User: The target is the cellobiose-specific IIA component of the PTS system from Bacillota.

Target sequence: MEDNNQFSEENVKNTMNIILNAGDARDFISKALDDVANSNYDNAKENMKKANEKLVKAHRLQTKKIQEEAEGKPIQYSVLFTHAQDTLMTINTEYNLANHLIKIFEKRDCQCKGDLNEKK

Starting nanobody: EVQLQASGGGFVQPGGSLRLSCAASGYSDNILYIGWFRQAPGKEREFVSAINARDPSDTYYADSVKGRFTISRDNSKNTVYLQMNSLRAEDTATYYCAPVVLELEGGLNVHRIYWGQGTQVTVSS

Model: Every structure and every effect on binding described here comes from computation, not experiment.

User: What does L32→R/D55→N do to the nanobody?

Model: L32 in CDR1 only grazes the target's L80, and D55 in CDR2 has no stable contact. The pair is predicted to be beneficial, and this variant becomes the working design. R32 brushes target V79 and H83, while N55 still has no partner. Such light contacts do not explain the gain.

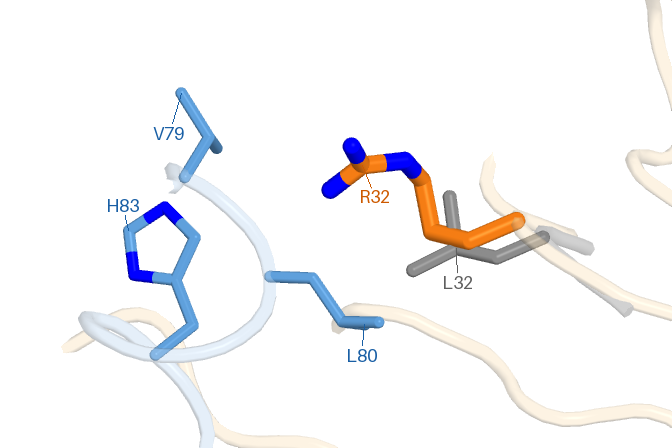
L32→R near target V79, L80 and H83, with the old side chain gray, the new one orange and target residues blue. Only one of the repeated predictions is pictured each time, with dashes for its possible hydrogen bonds; the text goes by what most predictions agree on, which may be fewer bonds.

User: What about V110→L/H111→L in CDR3?

Model: V110 rests on target D86 and T87. H111 lies against I19, L80 and H83, hydrogen-bonds to the A84 backbone, and bonds to T87 through its own backbone. The predicted effect is beneficial, so both mutations are kept. L110 also reaches T90, and L111 trades the A84 hydrogen bond for packing while keeping the other contacts. Leucines probably fill this partly nonpolar surface better, though their contributions cannot be separated.

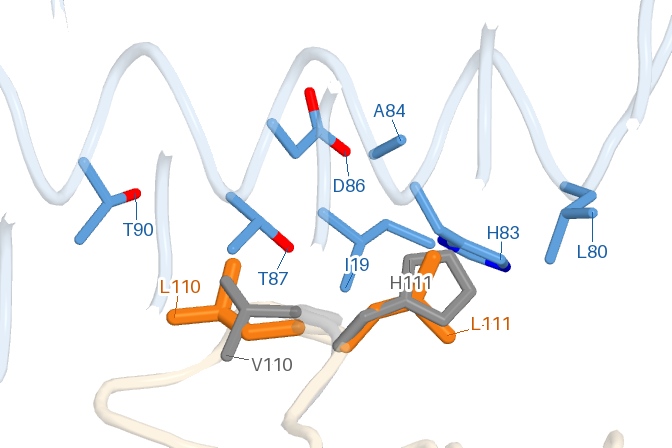
V110→L/H111→L among target I19, L80, H83, A84, D86, T87 and T90.

User: How does E105→W/N109→S fare?

Model: In CDR3, E105 forms a salt bridge with target R26, and N109 meets target H83 through packing and a backbone hydrogen bond. This variant is predicted to be deleterious and is dropped. W105 finds no lasting partner, and S109 keeps only the hydrogen bond. An unused bulky ring or the reduced packing against H83 may be responsible.

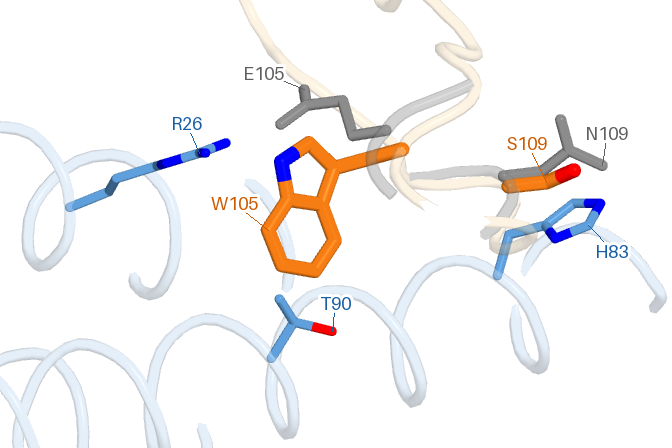
E105→W/N109→S with target R26, H83 and T90.

User: And L111→I/I113→V?

Model: L111 sits among target I19, L80, H83 and A84, and its CDR3 neighbor I113 covers I19 and L20. The mutations are predicted to be deleterious, so the working design stands. I111 packs against T87 in place of L80, and V113 merely skims I19. Shortening residue 113 probably uncovers hydrophobic surface, although the altered branching at 111 could also matter.

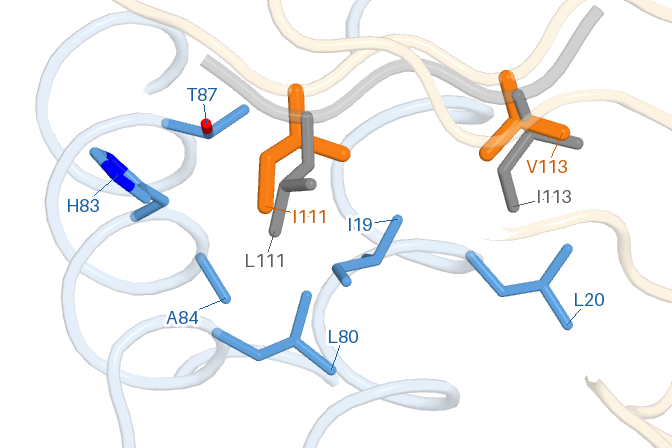
L111→I/I113→V beside target I19, L20, L80, H83, A84 and T87.

User: What happens with L110→T/L111→Q?

Model: L110 spans target D86, T87 and T90, while L111 occupies the patch around I19 and A84. The prediction is deleterious, and both leucines stay. T110 falls short of T90. Q111 hydrogen-bonds to the L80 backbone but stops packing against L80 and A84. The new polar bond seems not to repay the lost nonpolar contact.

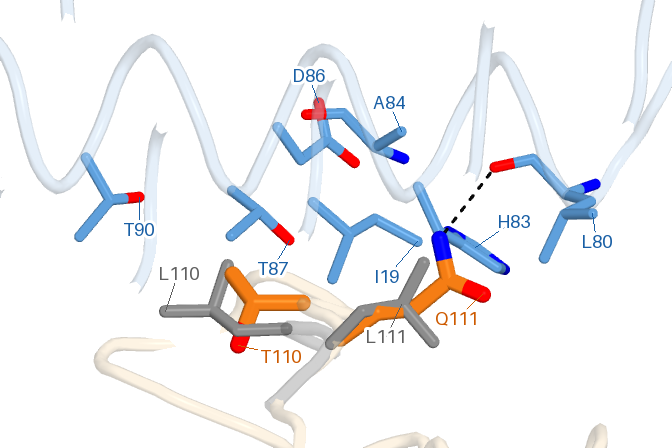
L110→T/L111→Q with target I19, L80, H83, A84, D86, T87 and T90.

User: What comes of Y33→F/L111→D?

Model: Y33 in CDR1 leans on target M16 and L80, next to the patch that holds L111. Together the mutations are predicted to be neutral and are not adopted. F33 adds target F7. D111 touches I19, H83 and T87 and hydrogen-bonds to the A84 backbone, while binder Y61 and K66 gain contacts with target E9. Both mutations could be harmless, or one could offset the other.

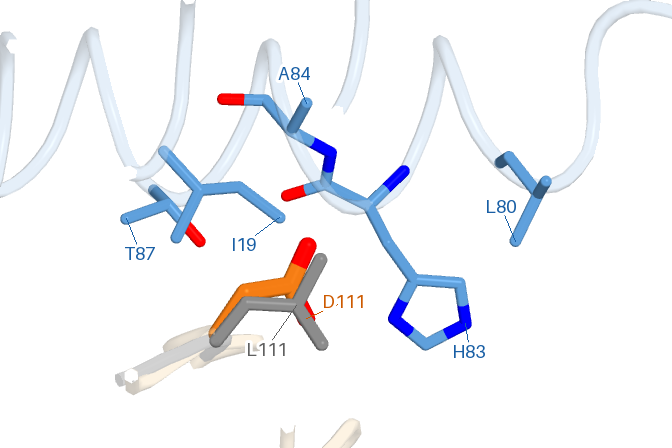
L111→D among target I19, L80, H83, A84 and T87.

User: How about Y33→W/N109→K?

Model: Y33 contacts target M16 and L80, and N109 contacts H83. A neutral effect is predicted, leaving the working design as it is. W33 and K109 reproduce the old contacts, including the backbone hydrogen bond to H83, so their extra size apparently buys nothing.

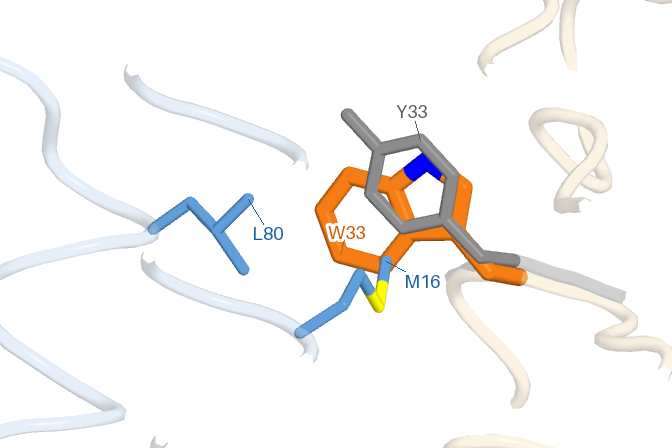
Y33→W beside target M16 and L80.

User: What does A50→D/L102→G do?

Model: A50 in CDR2 lightly touches target M16, and L102 in CDR3 rests against H83. This variant is predicted to be strongly deleterious and is discarded. It cannot be placed reliably on the target, so its contacts are unknown. A charge beside nonpolar M16 could be costly, and glycine could both remove packing and loosen the loop.

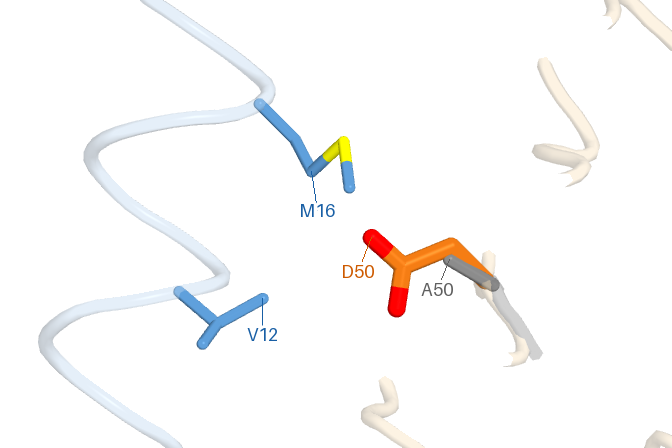
A50→D laid onto the earlier design's pose, with target V12 and M16.

User: And L102→Y/L111→R?

Model: Both leucines touch target H83, and L111 also meets I19, L80 and A84. The predicted outcome is strongly deleterious, so neither mutation is kept. No dependable binding arrangement emerges. Two larger side chains may crowd H83, or arginine's charge may be hard to bury, but there are no contacts to confirm either idea.

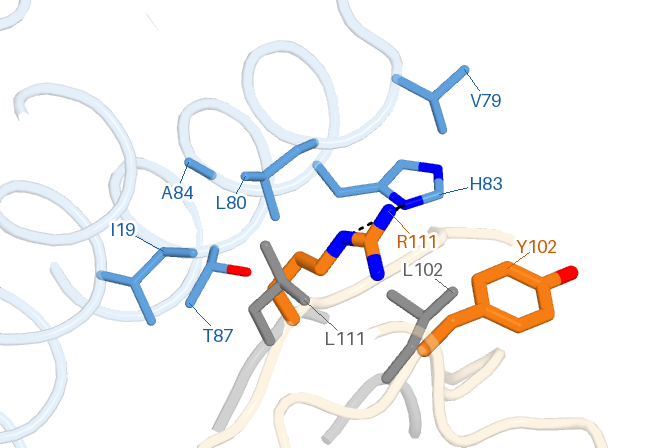
L102→Y/L111→R with target I19, V79, L80, H83, A84 and T87.

User: What is the effect of N109→R/L110→F?

Model: N109 packs against target H83 and makes a backbone hydrogen bond to it, while L110 lies across D86, T87 and T90. The pair is predicted to be deleterious and is set aside. R109 keeps the packing without the bond, and F110 touches only T90. The rigid ring may fit this stretch of helix less well than leucine.

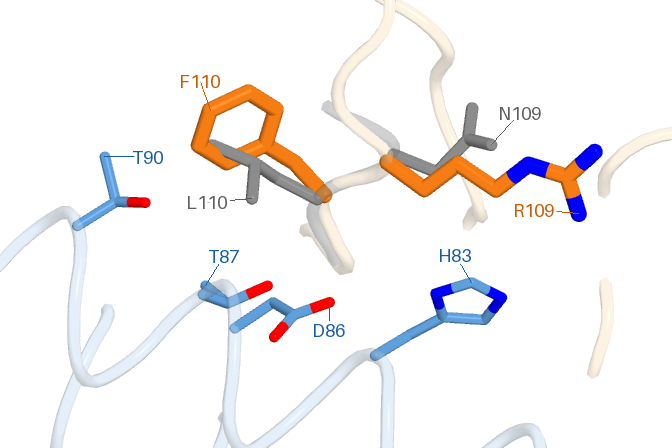
N109→R/L110→F along target H83, D86, T87 and T90.

User: How does Y33→K/L111→F compare?

Model: Y33 covers target M16 and L80, and L111 covers I19, L80, H83 and A84. The change is predicted to be neutral, and the working design holds. K33 loses M16, whereas F111 retains leucine's contacts. Binder R45 also gains a salt bridge to target D24, and binder V100 reaches I19, which may make up for the loss.

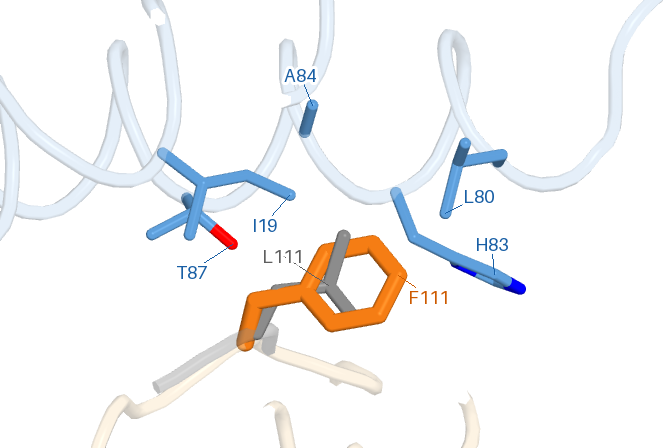
L111→F among target I19, L80, H83, A84 and T87.

User: What about E105→N/N109→R?

Model: E105 pairs with target R26, and N109 sits on H83. The prediction is neutral, so neither mutation is carried forward. R109 preserves both interactions with H83, N105 gives up the salt bridge, and binder L110 slips off target T90. Neither lost contact seems essential. Arginine's tolerance here also points toward phenylalanine as the problem in N109→R/L110→F, without isolating it.

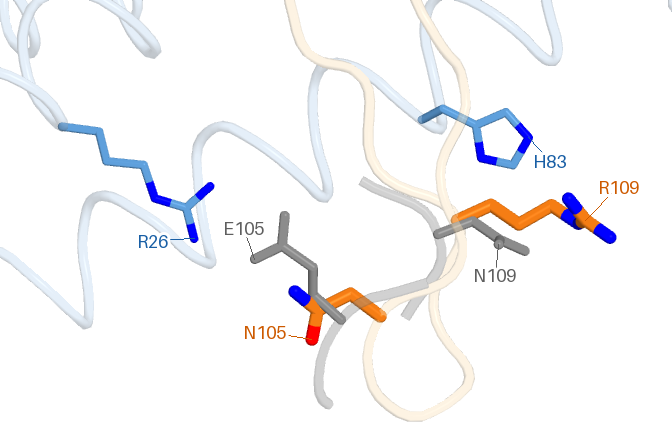
E105→N/N109→R near target R26 and H83.

User: And L111→Y/I113→A?

Model: L111 fills the patch between target I19 and H83, and I113 lies on I19 and L20. These mutations are predicted to be deleterious and are left out. Y111 keeps leucine's contacts, but A113 no longer reaches the target, although binder R45 picks up L20. As with valine, a shorter side chain at 113 is the likely cost.

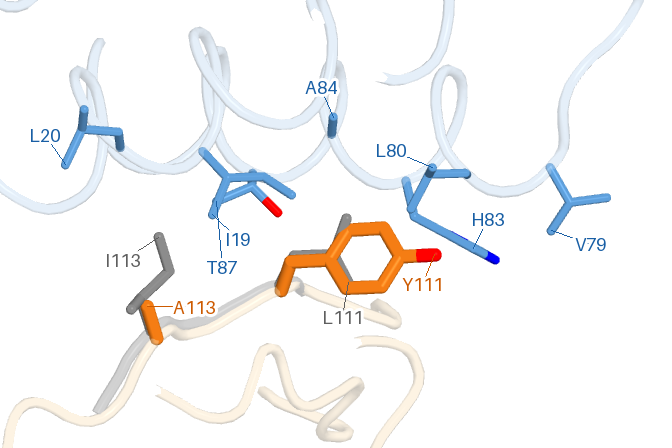
L111→Y/I113→A with target I19, L20, V79, L80, H83, A84 and T87.

User: What happens with Y33→D/L111→M?

Model: Y33 touches target M16 and L80, and L111 touches I19, L80, H83 and A84. A deleterious effect is predicted, so the working design is unchanged. D33 loses L80 and M111 loses A84, while binder R32 settles against L80. A short acid probably suits this hydrophobic surface poorly, though methionine may share the blame.

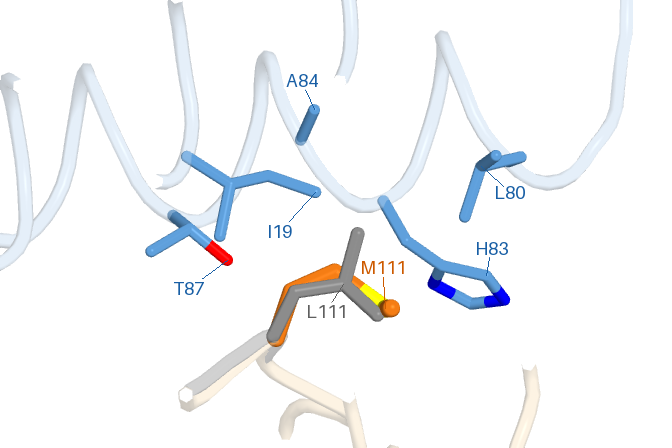
L111→M beside target I19, L80, H83, A84 and T87.

User: What does Y33→F do alone?

Model: The tyrosine rests on target M16 and L80. Removing its hydroxyl is predicted to be beneficial, and F33 joins the working design. It keeps both contacts and adds target F7 and V12. Binder N52 and D58 gain hydrogen bonds to target Q6, D58 packs against N5, and binder L111 loses L80. A fully nonpolar ring probably nestles better in this hydrophobic cluster. The result also suggests that L111→D cancels this benefit in the earlier pair.

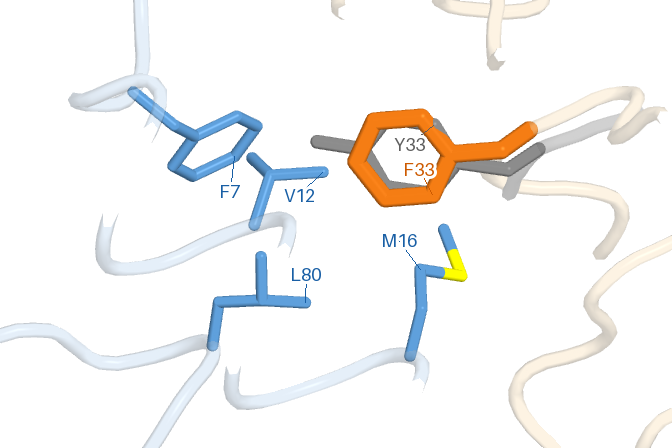
Y33→F among target F7, V12, M16 and L80.

User: How does D58→G/R112→Y fare?

Model: D58 in CDR2 touches target N5 and Q6 and hydrogen-bonds to the Q6 backbone. R112 in CDR3 sits near target R26, another positive charge. The variant is predicted to be beneficial and becomes the working design. Y112 packs against R26 and T87, while G58 only brushes N5. Binder T59 and Y60 lose their N5 contacts, and E105 loses its salt bridge. Replacing repulsion with aromatic packing plausibly outweighs these losses, but neither mutation is tested alone.

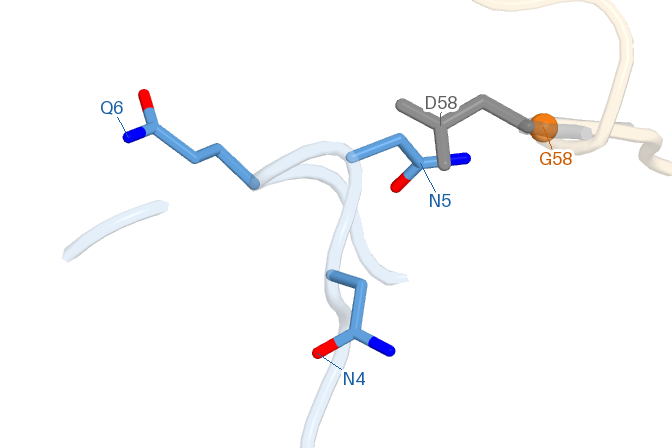
D58→G beside target N4, N5 and Q6.

User: Which design is best overall?

Model: The working design, carrying L32→R/Y33→F/D55→N/D58→G/V110→L/H111→L/R112→Y, is predicted to bind far better than the start, and its interface is modelled with confidence.

Final sequence: EVQLQASGGGFVQPGGSLRLSCAASGYSDNIRFIGWFRQAPGKEREFVSAINARNPSGTYYADSVKGRFTISRDNSKNTVYLQMNSLRAEDTATYYCAPVVLELEGGLNLLYIYWGQGTQVTVSS

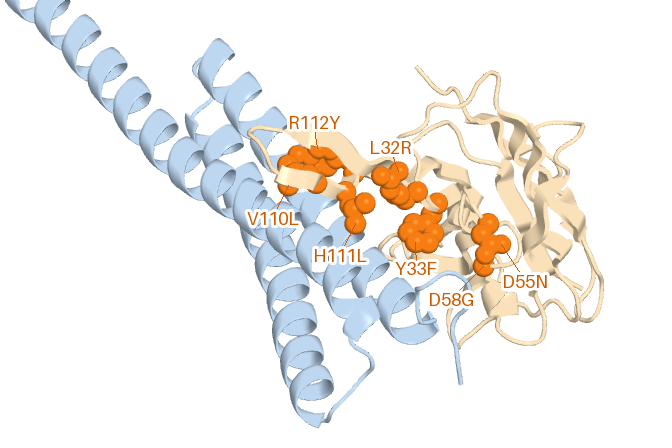
The final complex, with the target pale blue, the binder pale orange and side chains that differ from the start as orange spheres.

User: What does this target want from a binder?

Model: The predictions favor hydrophobic coverage of its helices. Phenylalanine suits binder position 33, against target F7, V12, M16 and L80. In CDR3, the favored set is L110 on target D86, T87 and T90, L111 on I19 and H83 with a backbone hydrogen bond to T87, and I113 on I19 and L20. Binder L102 and N109 also cover target H83, and an uncharged aromatic at 112 appears to suit target R26.

The framework supports this in the model, although no variant tests it. Binder F37 and W115 cover target L20, F47 meets M16, and Y60 meets F7 and V12. Salt bridges join binder E44 to target K54 and K57, D63 to K13, and K66 to E9.

The predictions disfavor shortening 113, phenylalanine or threonine at 110, a charge at 111, aspartate at 33 and a positive charge facing target R26. Most of these lessons come from paired mutations and remain inferences. The combinations most clearly to avoid are A50→D/L102→G and L102→Y/L111→R, which each replace L102 and bring a charge to the target's hydrophobic surface.